The target is the heavy metal-binding domain-containing protein from Bodo saltans, and the binder is a nanobody. Everything said here about structure and binding is computed; nothing has been measured. Residues are numbered sequentially along each chain, so nanobody numbers may differ from standard antibody schemes.

Target sequence: MGNVPPSGFTLPTQVGRVTVSTRSEPIGAFAVQREVGLVFGSSRAYNSQERGTGPQVHINEALQMMVAEAEKLGANAILSVHVEFKDYGQQWAICQVYGTATLVGPR

Starting nanobody, the first working design: QVQLQESGGGLVQAGGSLRLSCAASGSLSSFNYVGWYRQAPGKQRELVAVIINSRTYYADSVKGRFTISRDNAKNTVYLQMDSLRPEDTAVYYCNARLGVLSEEQYWGQGTQVTVSS

Modelled complex:
């Protein structure tokens, strides 16, 4: 509940070959055929006091890292995705993302 | 944003073969889900074959007889149908999505396949 993206930005639903979703289950005629693992991504540390760089850049950086891990595991989707912004040091922050890497296919 | 056009349908004797093509008006390279569905008269539309990223899936009724493939350079998806049976008679539709769970999807208008005894 507390780790939603900032207002005015969206979480992309497709990153490369991997669908990204905050849902815990597929909808429609699809099912999780295999859970392949928990995957994480992180932005580099950034100055949380600096203006001009919006959170979307850091979200995208973290997502790319998480998706790369999911692709190595053979997943086509990451479910239950969470986005968190955490302090790193006194004036630095990191965007962290995580979720369940899965292979989704027809039911 | 993309238009899909099926071709290659027609009348064929049981045991025969057909190759369906689905041509896209634009690039298919970003579409990680491409597939074929069919609908026989009075029945619901059903999945025949799909490519999700690098994996293929087939309905049980067509496994071993049908082969789906794609050619991104030609923006075309194919369905090779061998050992055709009368129950394969249907309108075949091409479908594309950006990802496996994407709600946005595109359909062709369909091509009729009729398999006679």
């Amino acid at each position: 509940m507390g780790n939603v993206p900032p207002s005015g930005f969206t979480l992309p639903t497709q990153v490369g070959r991997v669908t990204v979703s905050t849902r815990s289950e597929p909808i429609g005629a699809f099912a999780v055929q295999r859970e392949v693992g928990l995957v994480f991504g992180s932005s580099r540390a950034y100055n949380s006091q600096e203006r001009g760089t919006g959170p979307q850049v850091h979200i995208n950086e973290a997502l790319q890292m998480m998706v790369a891990e999911a692709e190595k595991l053979g997943a086509n989707a990451i479910l239950s995705v969470h986005v968190e912004f955490k302090d790193y040091g006194q004036q630095w922050a990191i965007c962290q993302v995580y979720g369940t890497a899965t292979l989704v296919g027809p039911r | 944003q993309v238009q899909l056009q099926e071709s290659g349908g027609g009348l064929v004797q049981a045991g025969g073969s057909l190759r369906l093509s689905c041509a896209a008006s634009g690039s298919l390279s970003s579409f990680n889900y491409v597939g074929w569905y069919r609908q026989a008269p009075g029945k619901q539309r059903e999945l025949v074959a799909v490519i999700i990223n690098s994996r293929t899936y087939y309905a049980d009724s067509v496994k071993g007889r049908f082969t789906i493939s794609r050619d991104n350079a030609k923006n075309t998806v194919y369905l090779q149908m061998d050992s055709l049976r009368p129950e394969d008679t249907a309108v075949y539709y091409c479908n594309a999505r950006l990802g496996v769970l994407s709600e946005e999807q595109y359909w062709g208008q369909g091509t009729q396949v009729t398999v006679s005894s």

## Step 1: Tyr57, Leu98 and Ser102

My guess, following the predictions, is that isoleucine in place of Tyr57, isoleucine in place of Leu98 and lysine in place of Ser102 together weaken binding greatly. The working design stays as it was. Tyr57, in the second binding loop (CDR2), rests against the target's Pro106. Leu98 and Ser102, in the third loop (CDR3), only graze the target's Gln14. The model finds no reliable placement for the variant, so its new contacts are unknown. Losing the aromatic ring beside Pro106 may contribute, but three replacements came together and none can be blamed alone.

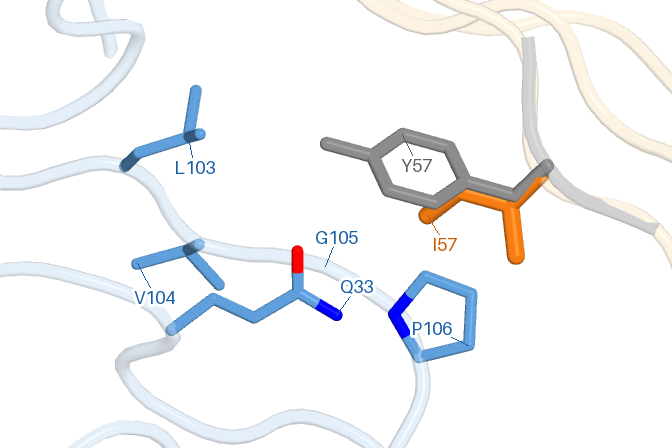
Isoleucine in place of Tyr57, laid onto the earlier design's pose, with the old side chain in gray, the new one in orange and the target's Gln33, Leu103, Val104, Gly105 and Pro106 in blue. Dashes in these pictures mark polar contacts in a single prediction; the discussion ignores those that don't recur across predictions.

## Step 2: Ile52, Leu101 and Ser102

It is the variant with tryptophan in place of Ile52, isoleucine in place of Leu101 and valine in place of Ser102 that is assessed here, and its predicted binding is far weaker than that of the working design, which is kept. Leu101, in CDR3, is the best connected of the three, lying against the target's Thr19, Pro26, Phe30 and Val104. Ile52, in CDR2, makes only light contact around Val104 and Pro106, and Ser102 touches Gln14 lightly. No dependable pose emerges. Tryptophan's bulk may be hard to fit at position 52, though the trio cannot be untangled.

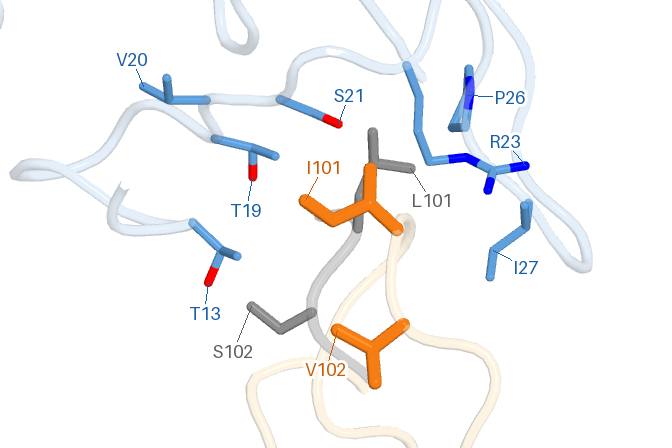
Isoleucine in place of Leu101 and valine in place of Ser102, near the target's Thr13, Thr19, Val20, Ser21, Arg23, Pro26 and Ile27.

## Step 3: Tyr33, Val50 and Tyr57

The variant with glutamine in place of Tyr33, alanine in place of Val50 and tryptophan in place of Tyr57 should, by prediction, bind the target much less tightly than the working design, which carries on unchanged. Tyr33, in the first loop (CDR1), lies against the target's Phe30. In CDR2, Tyr57 covers Pro106 while Val50 just reaches it. The variant's own contacts cannot be read with any confidence. One plausible factor is glutamine, which puts a polar group beside a greasy phenylalanine, but the other two replacements may matter as much.

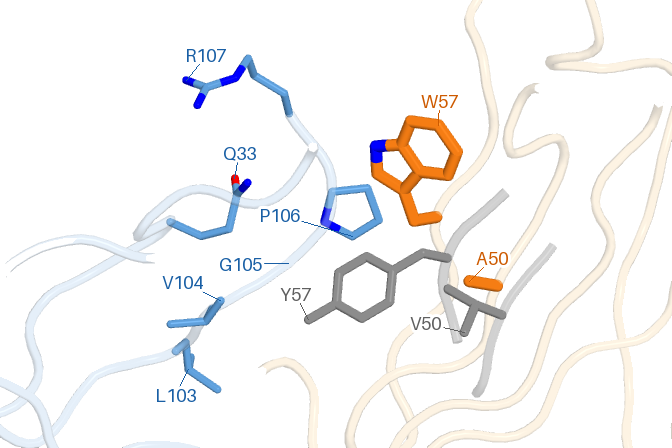
Tryptophan in place of Tyr57 and alanine in place of Val50, near the target's Gln33, Leu103, Val104, Gly105, Pro106 and Arg107.

## Step 4: Arg97

Under serine in place of Arg97, predicted binding to the target is much worse, and the working design does not change. Arg97 sits in CDR3, where its long side chain lies along the target's Phe30. This replacement stands alone, so the loss belongs to it. Serine is probably too short to cover the phenylalanine as arginine does, although the model gives no trustworthy pose in which to check.

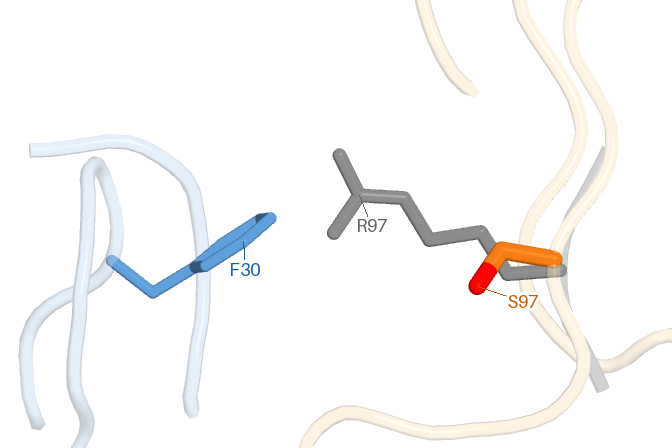
Serine in place of Arg97, laid onto the earlier design's pose, near the target's Phe30.

## Step 5: Leu101

Note: phenylalanine in place of Leu101 is expected to weaken the complex with the target severely, so the working design is retained. Leu101 nestles among the target's Thr19, Pro26, Phe30 and Val104. Both side chains are nonpolar, so lost greasiness is not the issue. The likelier problem is size: phenylalanine is larger and flat, and may not fit where leucine does. With the predicted pose uncertain, that remains an inference.

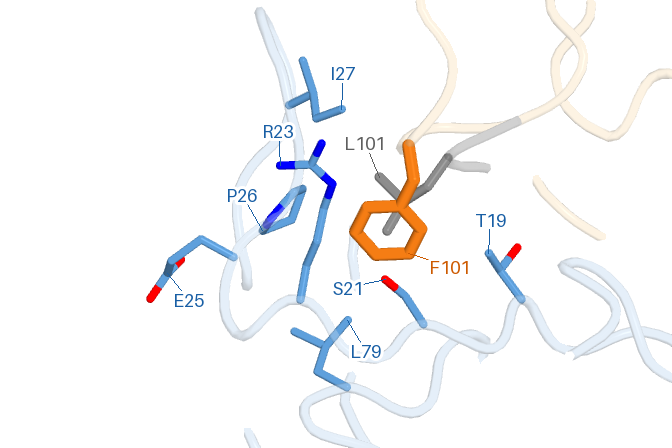
Phenylalanine in place of Leu101, near the target's Thr19, Ser21, Arg23, Glu25, Pro26, Ile27 and Leu79.

## Step 6: Ile52, Arg55 and Leu101

There is reason to expect that valine in place of Ile52, lysine in place of Arg55 and phenylalanine in place of Leu101 make binding to the target weaker; the working design stands. This time the pose is readable. Phe101 still meets Thr19 and Pro26 and now reaches Ser21, Arg23, Glu25 and Leu79, but leaves Phe30 and Val104. Lys55 keeps Arg55's contact with the target's Leu103, and Val52 still touches only lightly. Elsewhere, the hydrogen bond from Val100's backbone to Thr19 disappears, as does the one from Asn32's side chain to the backbone of Gly16. Those losses may outweigh the wider reach of Phe101 and new hydrogen bonds from Asn53 to Gln14 and Thr19.

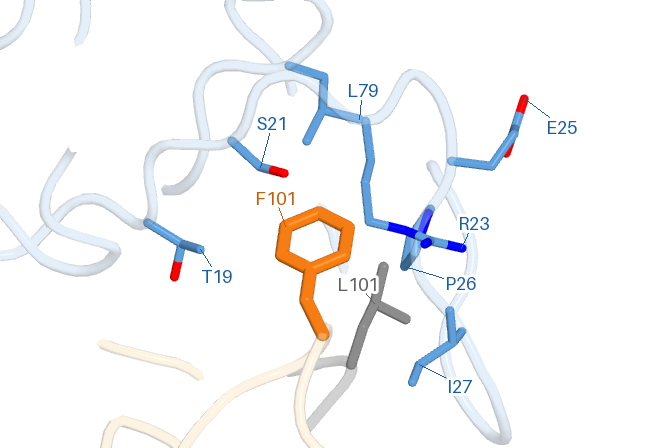
Phenylalanine in place of Leu101, with the old binder laid onto the new pose, near the target's Thr19, Ser21, Arg23, Glu25, Pro26, Ile27 and Leu79.

## Step 7: Tyr33, Arg97 and Leu98

My guess, again from prediction, is that valine in place of Tyr33, lysine in place of Arg97 and glutamate in place of Leu98 together strengthen binding. All three carry forward into a new working design. Val33 and Lys97 both keep contact with the target's Phe30, one through a small nonpolar side chain and the other through a long charged one. Glu98 now lies against Gln14, which Leu98 only grazed; a polar partner plausibly suits that polar residue better. Ile52 also gains contact with Phe30, and Val100 with Asn76, while Leu101 lets go of Phe30. The gain belongs to the trio, not to any one member.

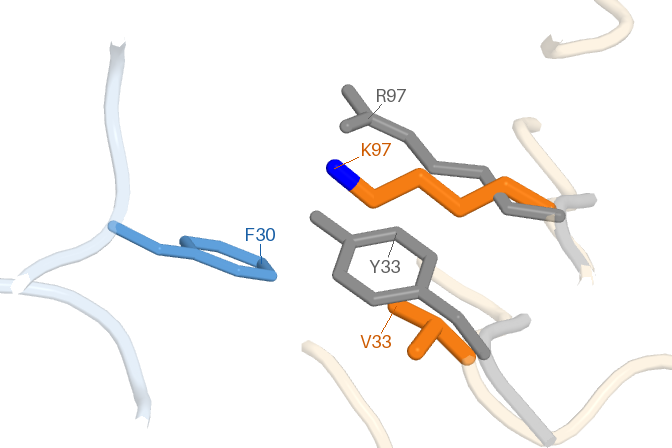
Valine in place of Tyr33 and lysine in place of Arg97, near the target's Phe30.

## Step 8: Tyr57

It is the variant with valine in place of Tyr57 that is assessed here, and its predicted binding is about on par with that of the working design, which is kept. In the current pose, Tyr57 rests on the target's Pro106 and hydrogen-bonds to Gln33. Valine loses that hydrogen bond but still covers Pro106. This suggests that nonpolar contact with the proline matters more here than the tyrosine's hydroxyl. Contacts from Asn32 to Arg17 and from Arg55 to Leu103 also fade, without a clear predicted cost.

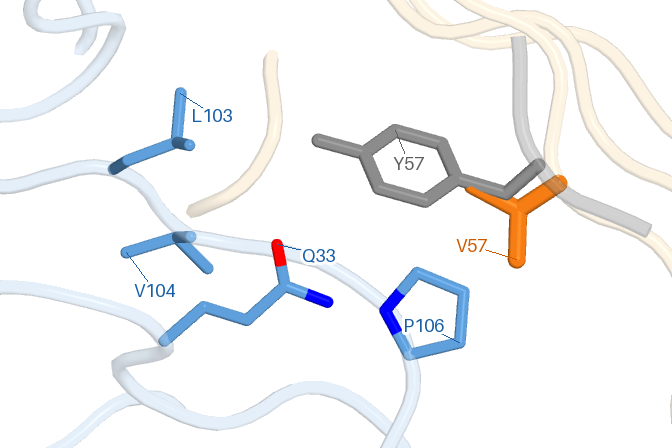
Valine in place of Tyr57, near the target's Gln33, Leu103, Val104 and Pro106.

## Step 9: Asn32, Glu98 and Leu101

The variant with serine in place of Asn32, tyrosine in place of Glu98 and tyrosine in place of Leu101 should, by prediction, bind the target far less tightly than the working design, which remains in place. Asn32, in CDR1, hydrogen-bonds through its side chain to the backbone of Gly16 and lies on Arg17. Glu98 meets Gln14, and Leu101 sits against Thr19 and Pro26. The replacements leave no pose worth interpreting. Tyrosine at 101 brings both bulk and a polar hydroxyl to a spot held by leucine, a likely but unproven contributor.

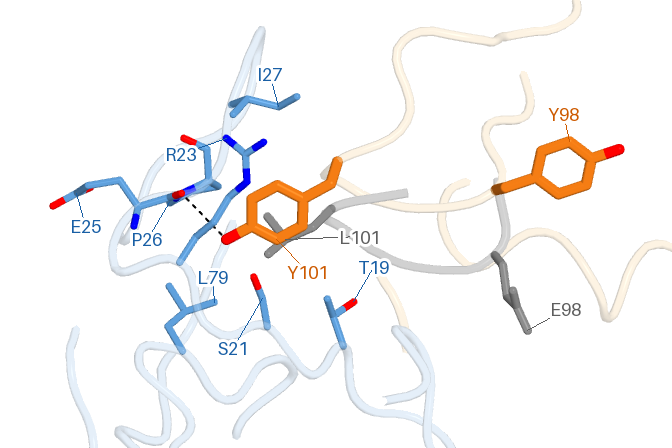
Tyrosine in place of Leu101 and tyrosine in place of Glu98, near the target's Thr19, Ser21, Arg23, Glu25, Pro26, Ile27 and Leu79.

## Step 10: Arg55, Glu98 and Leu101

Under glutamate in place of Arg55, glutamine in place of Glu98 and phenylalanine in place of Leu101, predicted binding to the target is much worse, and the working design is unchanged. On paper, glutamate at 55 looks attractive, because Arg55 sits near the target's Arg34 and like charges repel. Any such benefit does not rescue the combination. Phenylalanine at 101 was costly by itself in step 5, so it may well contribute here, but the uncertain pose cannot divide the blame.

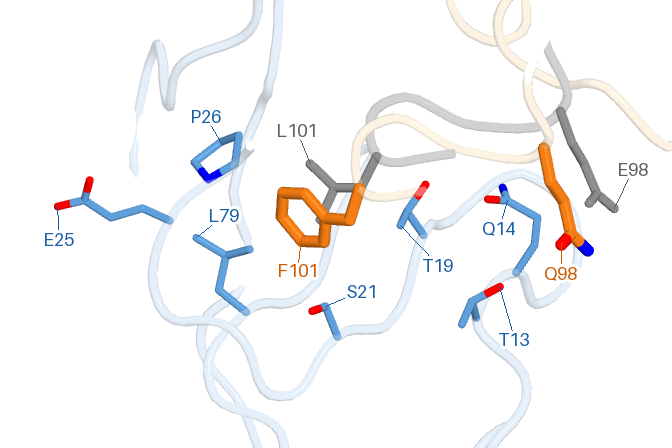
Phenylalanine in place of Leu101 and glutamine in place of Glu98, near the target's Thr13, Gln14, Thr19, Ser21, Glu25, Pro26 and Leu79.

## Step 11: Asn53, Tyr57 and Val100

Note: lysine in place of Asn53, leucine in place of Tyr57 and isoleucine in place of Val100 are together expected to weaken the complex with the target severely. The working design holds. Asn53, in CDR2, lies on the target's Arg17 and hydrogen-bonds through its side chain to that residue's backbone. Lysine would bring a second positive charge there, a plausible source of repulsion. Val100, in CDR3, touches Phe30, Asn76 and Val104. No clear pose shows which replacement does the harm.

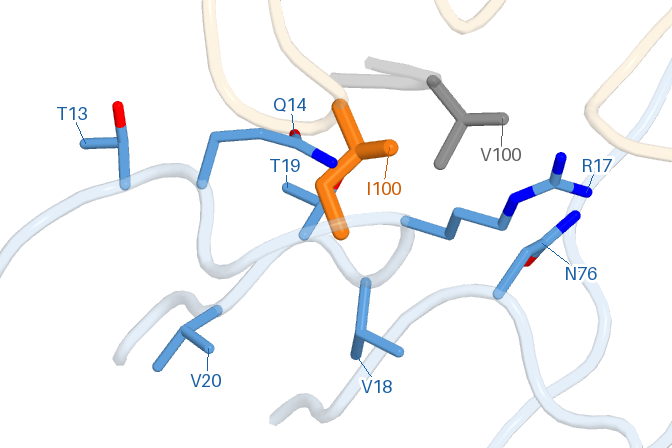
Isoleucine in place of Val100, laid onto the earlier design's pose, near the target's Thr13, Gln14, Arg17, Val18, Thr19, Val20 and Asn76.

## Step 12: Leu101

There is reason to expect that phenylalanine in place of Leu101 makes binding to the target much weaker, so the working design is left alone. This is the replacement from step 5, now tested by itself beside Val33, Lys97 and Glu98. Leu101 currently touches Thr19 and Pro26. The changed surroundings do not make phenylalanine welcome, which again fits a position that favors leucine's size and shape, though the variant's pose is too uncertain to confirm it.

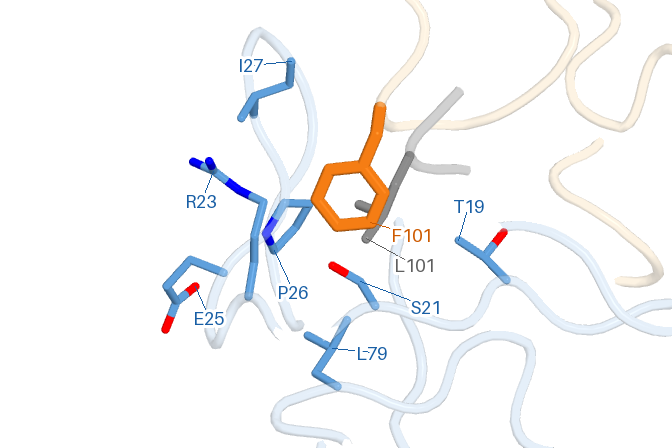
Phenylalanine in place of Leu101, near the target's Thr19, Ser21, Arg23, Glu25, Pro26, Ile27 and Leu79.

## Step 13: Lys97

My guess, on the model's evidence, is that glycine in place of Lys97 weakens binding, and the working design keeps its lysine. Glycine has no side chain to lay against the target's Phe30, and no lasting contact with the target remains at this position. The neighboring Val100 also loses its contact with Asn76. The simplest inference is that the long side chain at 97 earns its place by covering Phe30.

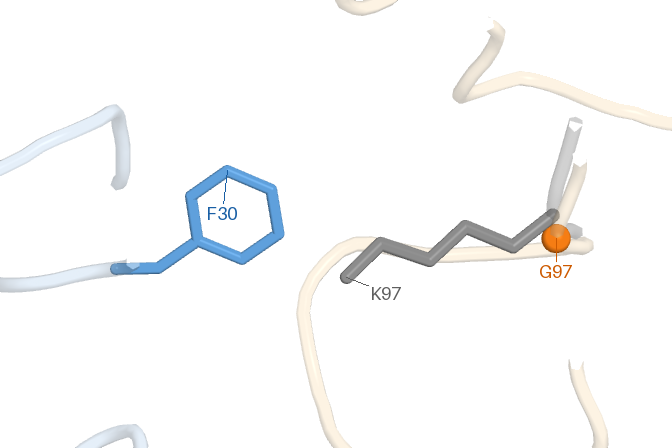
Glycine in place of Lys97, near the target's Phe30.

## Step 14: Val100

It is the variant with phenylalanine in place of Val100 that is assessed here, and its predicted binding is far weaker than that of the working design, which persists. Phe100 still touches Phe30 and Val104 and adds Thr19 and Ala77, yet it loses Asn76 and the hydrogen bond from its own backbone to Thr19. The larger ring may push the loop out of place. Extra greasy contact evidently does not compensate.

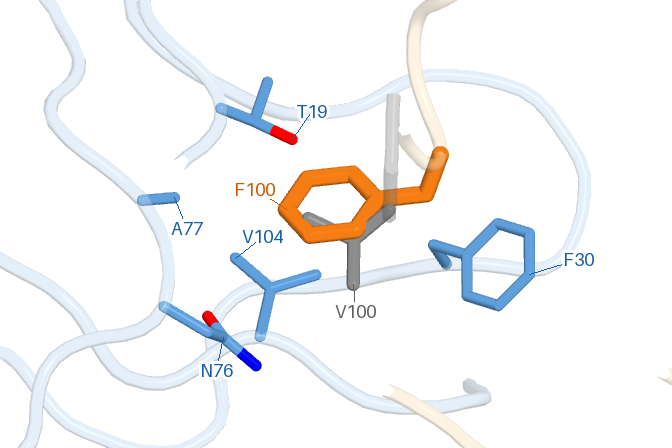
Phenylalanine in place of Val100, near the target's Thr19, Phe30, Asn76, Ala77 and Val104.

## Step 15: Asn32

The variant with leucine in place of Asn32 should, by prediction, bind the target more tightly than the working design, and it becomes the new one. Leucine gives up the side-chain hydrogen bond to Gly16's backbone but stays against Arg17. Its nonpolar side chain may suit the carbon-rich part of that arginine. Glu103, in CDR3, also gains contact with the target's Pro12, while Asn53's hydrogen bond to Arg17's backbone is lost. As the only replacement, leucine accounts for the improvement, even if the contacts explain it only partly.

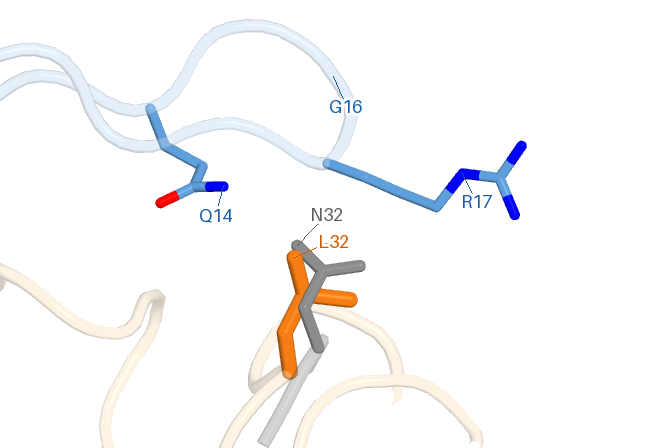
Leucine in place of Asn32, near the target's Gln14, Gly16 and Arg17.

## Step 16: Lys97

Under isoleucine in place of Lys97, predicted binding to the target is much worse, and the working design stays put. Isoleucine is nonpolar, as Phe30 is, so greasiness alone does not satisfy this position. Lysine's longer, positively charged side chain may suit the aromatic ring better. Why isoleucine fares worse than glycine is not explained, since its pose is unreliable.

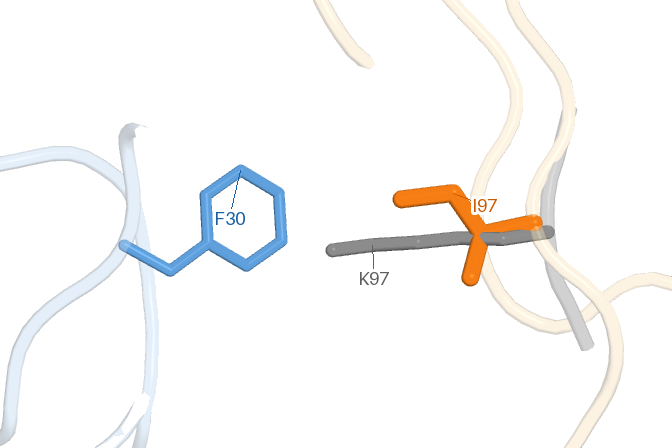
Isoleucine in place of Lys97, laid onto the earlier design's pose, near the target's Phe30.

## The final design and what this target wants

The overall best is the design from step 15, carrying Leu32, Val33, Lys97 and Glu98. It is predicted to bind far better than the starting nanobody, with moderate confidence in the interface.

Final nanobody: QVQLQESGGGLVQAGGSLRLSCAASGSLSSFLVVGWYRQAPGKQRELVAVIINSRTYYADSVKGRFTISRDNAKNTVYLQMDSLRPEDTAVYYCNAKEGVLSEEQYWGQGTQVTVSS

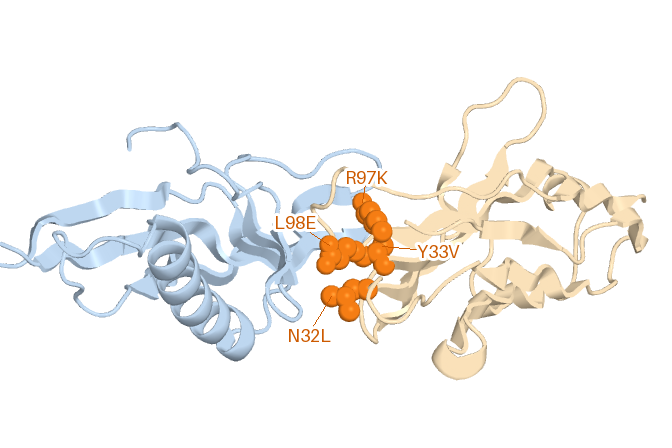
The whole final complex, with the target in pale blue, the binder in pale orange and the side chains that differ from the start as orange spheres.

The predictions favor a CDR3 built around Leu101 and Val100. Position 101 wants leucine: phenylalanine fails alone on two backgrounds, and isoleucine and tyrosine fail in combinations. Position 100 wants compact valine, whose backbone hydrogen-bonds to the target's Thr19; phenylalanine is costly there, and isoleucine remains unproven because it came with other replacements.

Around the target's Phe30, position 97 favors a long, positively charged side chain; serine, glycine and isoleucine all lose ground. Valine at 33 and glutamate at 98, facing Phe30 and Gln14, belong to a successful trio, so their separate worth is unknown. At 32, leucine against Arg17 is favored over asparagine.

Pro106 calls for nonpolar cover, which Leu47, Val50 and Tyr57 provide; valine serves about as well as tyrosine at 57. Glu103 is worth keeping for its predicted salt bridge with the target's Arg23, though it was never varied. Adding positive charge near Arg17 looks risky, but that rests on a combined test. Above all, the predictions advise against enlarging the side chains at 100 and 101: more contact there does not mean a better fit.